The binder covers a patch of ribosomal RNA small subunit methyltransferase G made of beta strands and the loops and helices around them, a surface that mixes hydrophobic, polar and charged side chains. The binder is a 66-residue miniprotein that meets this patch with a loop and its second helix. All structures and binding outcomes described here are computed, not measured.

Target sequence: MKEDEARAWLAERFPAAAVSRLAHFAEIVTQETERQNLISPSTIPLIWSRHIVDSAQLLSFAPATAQHWVDIGTGAGFPGIVAAILFDGQVTMIEPRAKRAIFLRKTAEALGVSAIVHQARAETAPVKQANIISARAVATVDALFGMTAQYRSPETTYLLPRGRTGQDEIVKARGEWHGTFHVEQSVTDPTSIILIATGVRARCSASR

Starting binder: MKTIRELRISNEDLVAYLRRRGFIVEINDEASRRAALRALGQYLRGRSKNRKYVSDDGNLVVEEDD

Here is the predicted structure of the unmutated complex.
């Protein structure tokens, strides 16, 4: 997806005010990437497709009744801050690194979005049940389901951007996890998918 | 005039429908049935322009123009 196509894609789907906030967020990330490793510098010219639309496309799969979105290992705020701008509900971001958690809080305030940032590991974050769990490039799908057991309920939907190995990760995850799994093609990259999972639970209760 | 039909889908039909569309699904209890129905409802919302959806009771609702 080209950058002008990415901006048109957003303008067709979201209000001008929301797209303006996304533009402000893109500027903030670009500037802060000079000071810390938020995104790869090679992707700065591609920020609208590789990061913003790559995150925003998840909104197409958000259940209409969802009120709480949890983003695991949000890093620079992808998808976490993008969801906070676009999602009509509460967004919680979990980021273990102090400098990034500070950046996320300051960024949410600068953008005028209401979001919660927990500086924590995913396994120990003080988060209640989530309707949506997202994670980009955090862990294998199998590991992520284990790390997020305390966040999920029977109503939880996982929205997971995955690269070329995403389908193999589903096969591996099904060895330990029940669920209903579906993939959608990423709109930004023909080699990428979005894994959508519901009803995730352990196939057998692990005492370990 | 619009006709609305509401149907309880059998587990066998629900699994067959989802698998034909590339889903990985198994139903062996009420919890897994509810999860499969949520997945179907989410899938239809992006593709049916709200003419097909899953109700809160877990039934398939189909709106048709006469």
């Amino acid at each position: 997806m080209k950058e002008d196509e990415a901006r048109a894609w957003l303008a067709e789907r979201f209000p001008a005010a929301a797209v303006s906030r996304l533009a402000h967020f893109a500027e903030i990330v670009t500037q802060e990437t000079e000071r810390q490793n938020l995104i790869s510098p090679s992707t700065i010219p591609l920020i609208w497709s590789r990061h913003i639309v790559d995150s925003a496309q998840l909104l197409s799969f958000a259940p209409a009744t969802a009120q709480h979105w949890v983003d695991i290992g949000t890093g620079a705020g992808f998808p976490g801050i993008v969801a906070a701008i676009l999602f009509d509900g509460q967004v919680t971001m979990i980021e273990p690194r102090a400098k990034r958690a500070i950046f996320l809080r300051k960024t949410a305030e600068a953008l005028g979005v209401s979001a919660i940032v927990h500086q924590a590991r995913a396994e120990t974050a003080p988060v209640k049940q989530a309707n949506i769990i997202s994670a980009r490039a955090v862990a294998t799908v199998d590991a992520l389901f284990g790390m997020t057991a305390q966040y999920r309920s029977p109503e939880t939907t996982y929205l997971l951007p995955r690269g070329r190995t995403g389908q193999d990760e589903i096969v591996k995850a099904r060895g330990e996890w029940h669920g209903t799994f579906h993939v959608e093609q990423s709109v930004t990259d023909p080699t990428s998918i979005i894994l959508i999972a519901t009803g995730v639970r352990a196939r057998c209760s692990a005492s370990r | 005039m619009k006709t609305i039909r509401e149907l309880r889908i059998s587990n066998e039909d629900l699994v067959a429908y989802l698998r034909r569309r590339g889903f990985i699904v198994e139903i062996n209890d009420e919890a897994s049935r509810r999860a499969a129905l949520r997945a179907l409802g989410q899938y239809l919302r992006g593709r049916s322009k709200n003419r097909k959806y899953v109700s809160d009771d877990g039934n398939l609702v189909v709106e048709e123009d006469d």

In the binder's loop, Ile24 pairs backbone to backbone with target Phe181, while Glu26 and Asp29 form salt bridges to target arginines. The binder's second helix reaches target residues including Thr198, Glu155, Phe61 and Glu184. Each candidate is built on the running best, initially the starting binder, and compared with it. Mutations always refer to the binder.

The Ala39Ser candidate has about the same predicted affinity as the start. Alanine in this helix position rests against target Thr180, and serine keeps that contact while adding a hydrogen bond to target Thr198. Elsewhere, binder Gln42 loses its packing with target Pro63, as does binder Tyr43 with target His182, which may cancel the benefit. Ala39 stays.

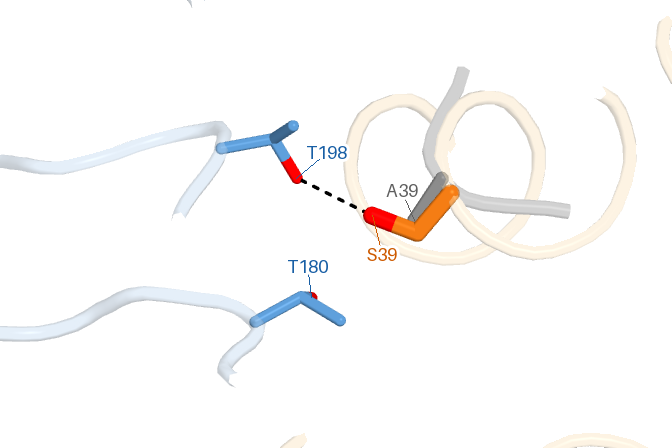
Ala39Ser beside target Thr180 and Thr198, with the old side chain gray, the new one orange and target residues blue. Each close-up shows one of several predicted models, with close polar atoms joined by dashes; the discussion ignores those that don't recur across predictions.

When Asp29Trp is introduced, the predicted complex is far weaker. The loop aspartate pairs with target Arg201, a salt bridge that a bulky, neutral indole cannot make. The candidate cannot be placed reliably on the target, so blaming the lost charge is an inference. The mutation is dropped.

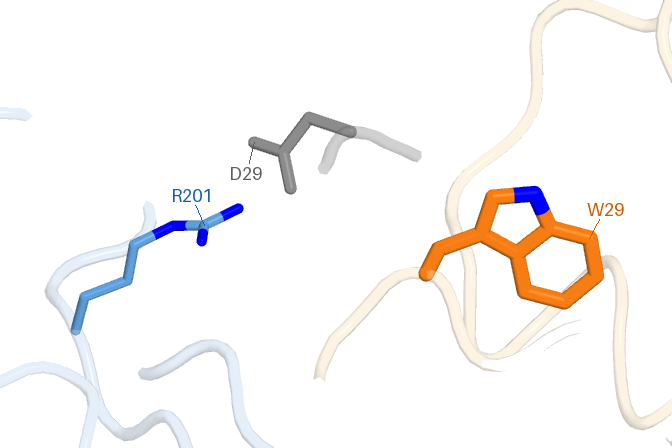
Asp29Trp near target Arg201, with the variant laid onto the earlier design's pose.

In this model, Val25Ile appears to leave the binder worse at binding the target. The loop valine lies against target Thr180. Isoleucine is only one carbon larger, which suggests a site with little spare room, though no dependable structure emerges to show it. Val25 stays.

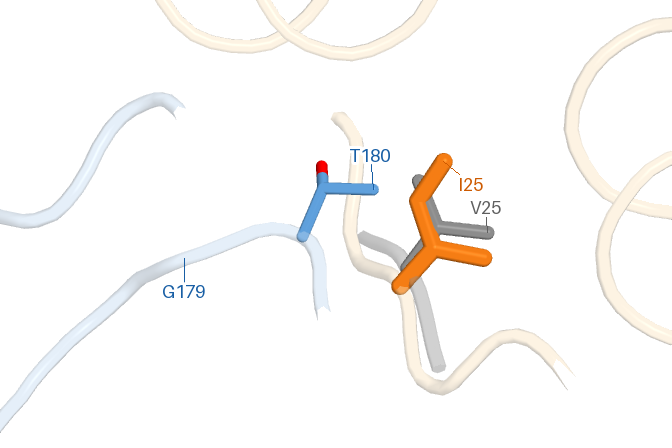
Val25Ile beside target Gly179 and Thr180.

Should the binder carry Ala36Tyr, Arg38Trp and Gln42Tyr, its affinity is expected to fall sharply. In the starting helix, Ala36 grazes target Thr180, Arg38 hydrogen-bonds to the backbone of target Pro154 and leans on Glu155, and Gln42 contacts target Phe61 and Pro63. Three aromatic replacements may overcrowd this face, but their placement is uncertain and none can be singled out. All are discarded.

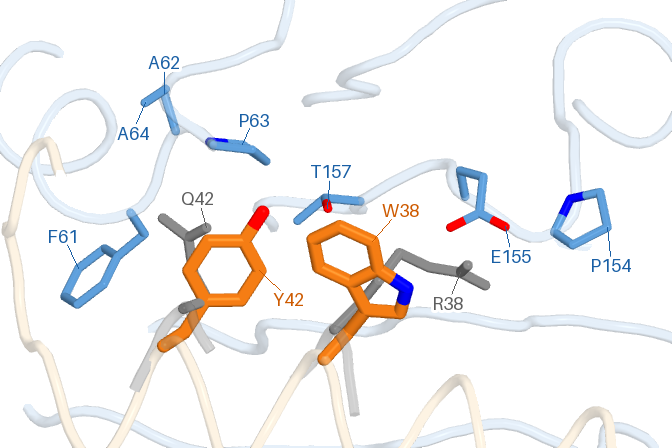
Gln42Tyr and Arg38Trp with target residues including Phe61, Pro63, Pro154 and Glu155.

Relative to the running best, Asp29Tyr is predicted to be highly detrimental to binding. Like tryptophan, tyrosine removes the negative charge facing target Arg201 and yields no trustworthy bound arrangement. Similar losses with two different rings suggest that the carboxylate matters, although added bulk could also contribute. Asp29 stays.

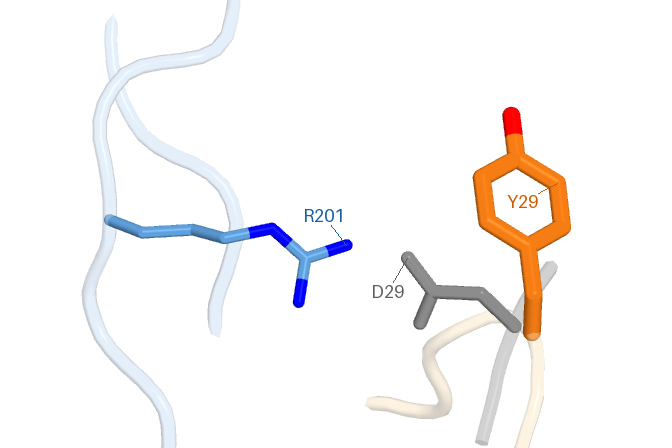
Asp29Tyr near target Arg201, with the variant superimposed on the earlier design's pose.

The Gln42Ile candidate shows a large gain in predicted affinity. The helix glutamine hydrogen-bonds to the backbone of target Phe61 and lies against Phe61 and Pro63. Isoleucine gives up that bond and nestles against target Phe61 and Ile196, while binder Arg45 gains a hydrogen bond to the backbone of target Ser60. This hydrophobic spot probably suits a hydrocarbon better than an amide, which must shed water to enter it. The candidate becomes the running best.

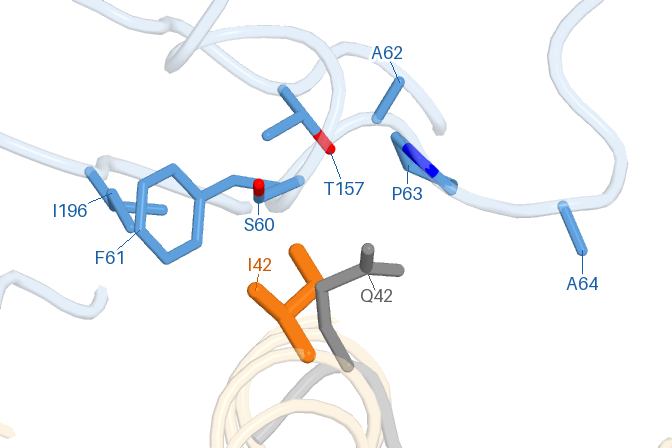
Gln42Ile among target residues including Ser60, Phe61, Pro63 and Ile196.

With Ala39Tyr introduced, the modelled complex is much weaker. The alanine methyl sits directly against target Thr180, and the slightly larger serine was tolerated here. A tyrosine ring plausibly cannot fit between helix and target, though the resulting geometry is unresolved. Ala39 is retained.

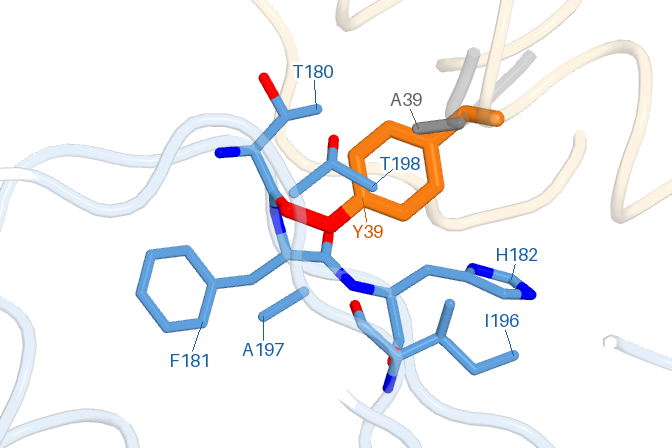
Ala39Tyr with target residues including Thr180, His182, Ile196 and Thr198.

In the model, Phe23Tyr, Ala35Ser and Arg45Tyr together leave the binder far worse at binding. Beforehand, binder Phe23 rests on target His182, binder Ala35 sits against target Thr198 and bonds to it through the backbone, and binder Arg45 hydrogen-bonds to the target backbone at Ser60 and Ala62. With no reliable structure of the candidate, the contacts cannot say which mutation is responsible. The set is dropped.

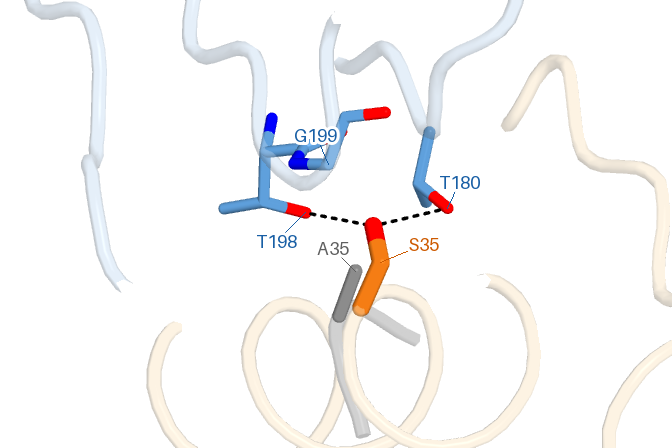
Ala35Ser beside target Thr180, Thr198 and Gly199.

If the binder carries Asn28Tyr, Gly46Ala and Lys52Ser, its affinity is predicted to rise. In the loop, Asn28 only brushes target His178, whereas tyrosine lies against both His178 and Arg201. In the helix, Gly46 has no lasting contact, but alanine reaches target Phe61, and binder Ile42 adds contact with target Pro63. On the binder's second strand, Ser52 just skims target Ala64, where lysine had no consistent partner. The added packing probably helps, as may alanine's preference for helices, but the credit cannot be divided. All three enter the running best.

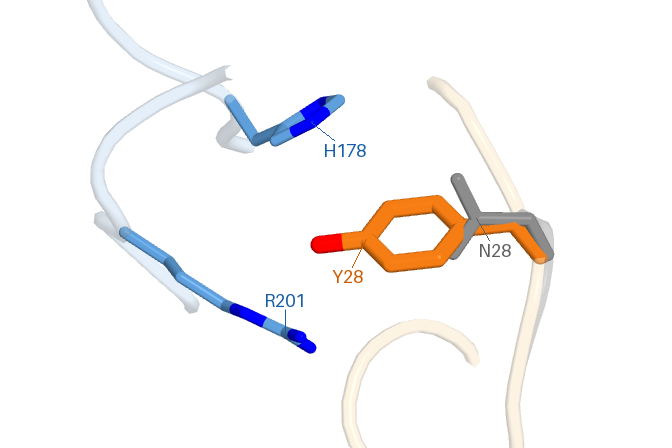
Asn28Tyr beside target His178 and Arg201.

The combination of Phe23Met, Ala39Gly and Tyr43Trp is likely neutral for predicted binding. Methionine takes over phenylalanine's contact with target His182, and tryptophan settles against that histidine, which tyrosine hardly reached. Glycine loses alanine's packing with target Thr180 and only grazes His182 and Thr198. Gains and losses may offset each other, and the running best is unchanged.

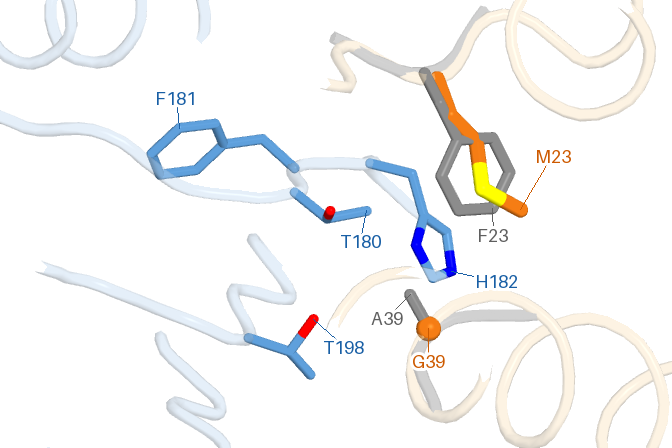
Phe23Met and Ala39Gly with target Thr180, Phe181, His182 and Thr198.

The Val25Tyr candidate loses predicted affinity. Where valine fits against target Thr180, tyrosine makes only glancing contact with Gly179 and Thr180. Binder Ala39 also loses its packing with that threonine, although binder Glu26 gains some with target His178. As with isoleucine, a larger side chain seems to seat less well here, and valine stays.

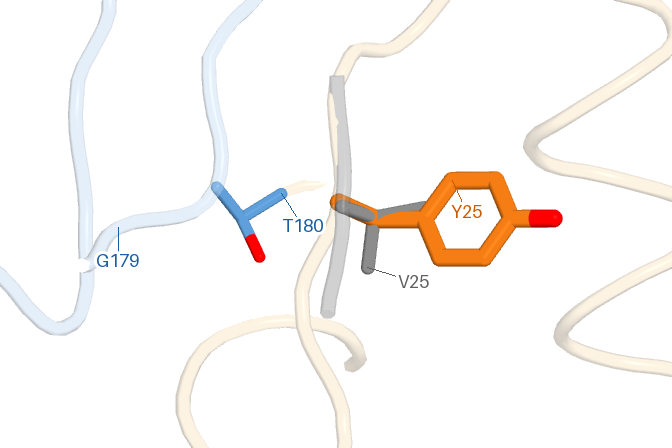
Val25Tyr beside target Gly179 and Thr180.

When Phe23Tyr, Ala35Ser and Ile42Phe are introduced, the computed complex is far weaker. Binder Tyr23 still meets target His182, binder Ser35 hydrogen-bonds to target Thr180, Thr198 and Gly199, and binder Arg38 gains a salt bridge to target Glu155. However, Phe42 keeps only target Phe61 and Pro63, losing isoleucine's contacts with Thr157 and Ile196. Binder Ala39 and Ala46 lose their packing, and binder Arg47 its salt bridge to target Glu184. The helix may be sitting less snugly, at a cost the new polar bonds do not repay. None of the three is kept.

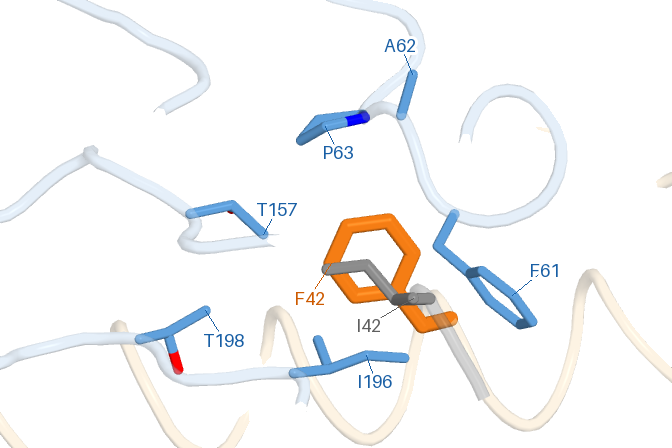
Ile42Phe among target residues including Phe61, Pro63, Thr157 and Ile196.

In this model, Arg45Tyr alone appears to make the binder better at binding. In the running best, this helix arginine only skims target Ser60, Ala62 and Ala64, whereas tyrosine rests against Ser60. The benefit could come from that contact or from removing a flexible, poorly paired charge. Tyr45 is carried forward, a reminder that a mutation from a losing combination can help on its own in another background.

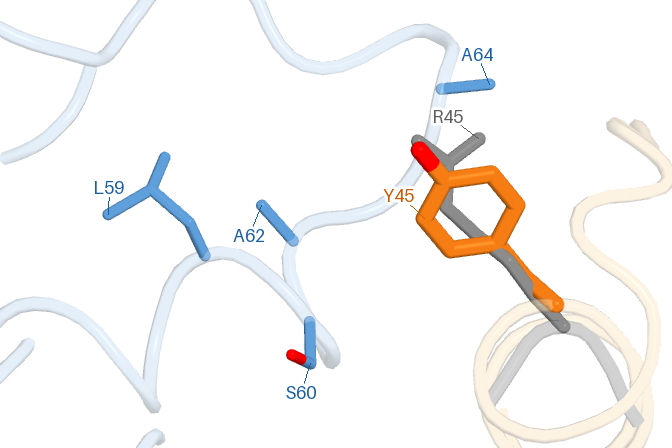
Arg45Tyr with target Leu59, Ser60, Ala62 and Ala64.

Should the binder carry Phe23Asn, Tyr28His and Arg38Thr, its predicted affinity drops steeply. Each mutation shrinks an engaged side chain: phenylalanine on target His182, tyrosine on target His178 and Arg201, and arginine on target Pro154 and Glu155. Lost reach is a plausible cause, but the bound arrangement is too uncertain to confirm it. The running best stands.

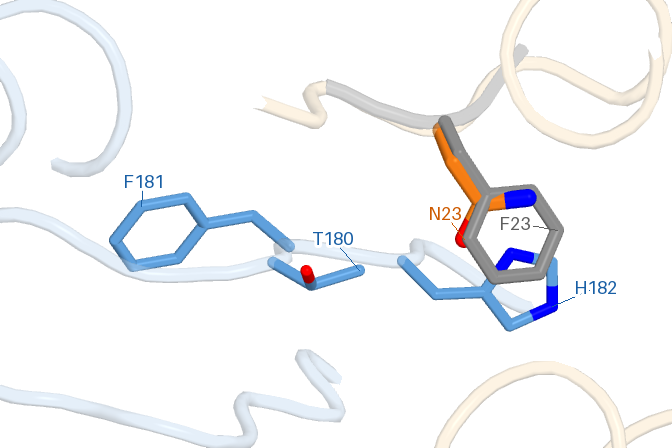
Phe23Asn beside target Thr180, Phe181 and His182.

Compared with the running best, Ala35Ile is predicted to be strongly detrimental to binding. The helix alanine lies close against target Thr198 and makes a backbone hydrogen bond to it. Isoleucine touches target Thr198 and Gly199, but that bond disappears. So do the links from binder Tyr28 to target His178, binder Asp29 to target Arg201, and binder Arg38 to target Pro154. The extra bulk probably wedges the surfaces apart, and Ala35 stays.

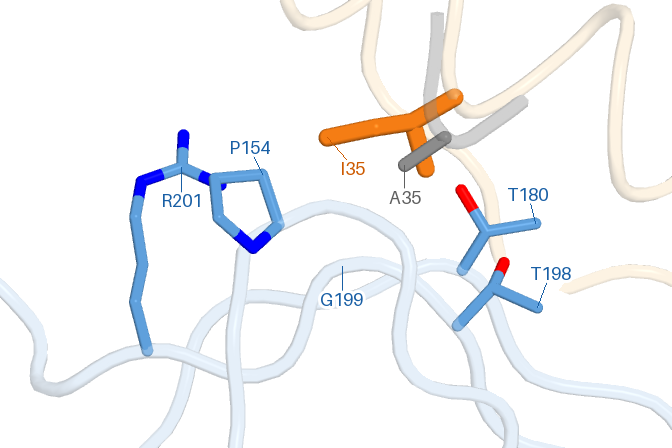
Ala35Ile with target residues including Pro154, Thr198, Gly199 and Arg201.

The Phe23Ile candidate is on a par with the running best in predicted affinity. Isoleucine lies against target His182 as phenylalanine does, and as methionine did earlier, so this loop contact seems not to require an aromatic ring. Phe23 is retained.

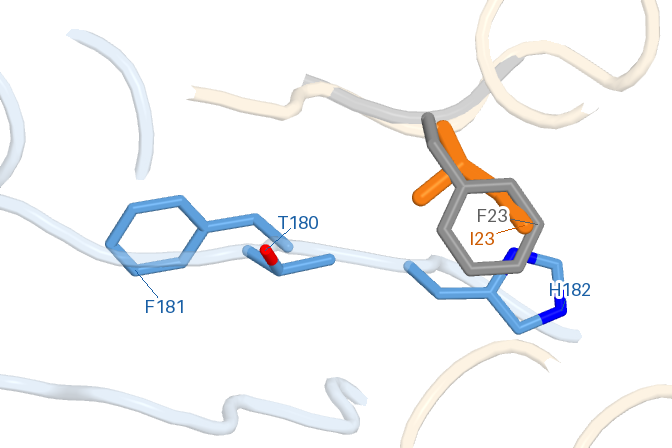
Phe23Ile beside target Thr180, Phe181 and His182.

When Tyr45Ser is introduced, the modelled complex is about as tight as before. Serine gives up tyrosine's contact with target Ser60 and finds no stable replacement. That suggests the earlier gain here owes more to removing arginine than to adding a ring. Tyr45 stays.

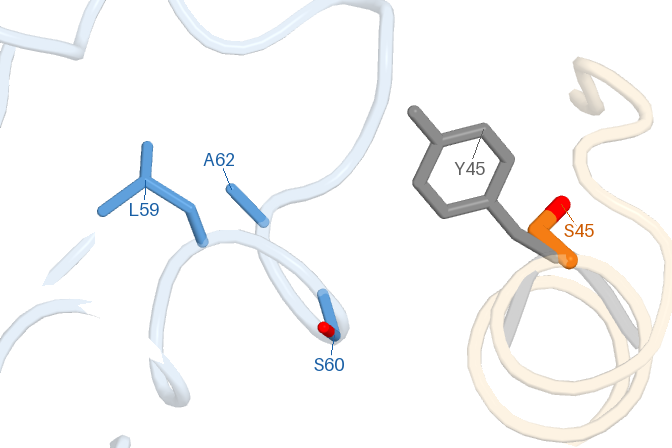
Tyr45Ser with target Leu59, Ser60 and Ala62.

The best design overall carries Asn28Tyr, Gln42Ile, Arg45Tyr, Gly46Ala and Lys52Ser. It is predicted to bind far better than the start, and its interface is modelled with confidence.

Final binder: MKTIRELRISNEDLVAYLRRRGFIVEIYDEASRRAALRALGIYLYARSKNRSYVSDDGNLVVEEDD

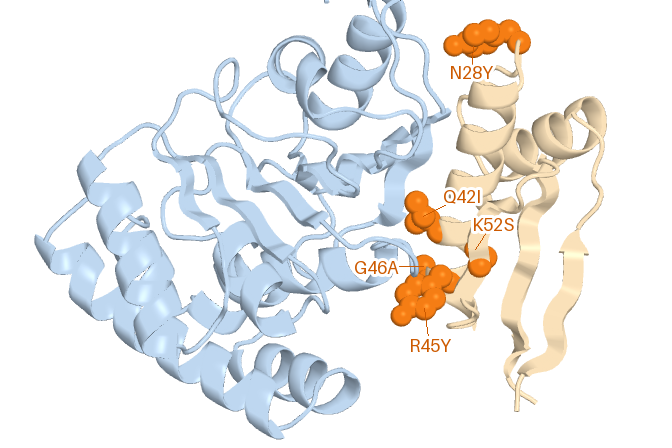
The whole final complex, with the target pale blue, the binder pale orange and side chains that differ from the start as orange spheres.

Against this target, the predictions favor a branched aliphatic side chain at binder position 42, where isoleucine meets target Phe61, Pro63, Thr157 and Ile196. They favor small residues at binder positions 35 and 39, where the helix approaches target Thr198 and Thr180. In the binder's loop, they favor valine at 25 and aspartate at 29 opposite target Arg201, alongside the unchanged backbone pairing of Ile24. Binder Tyr28 and Ala46 add packing, though their support comes from a combined change, and Arg38 is replaced only in combinations that fare badly. Binder position 23 accepts several hydrophobic side chains, and 45 does about as well with serine as with tyrosine, which improves on arginine. The changes to avoid are added bulk at binder positions 25, 35 and 39, an aromatic ring in place of Asp29, and new polar bonds that come at the expense of the helix's close fit.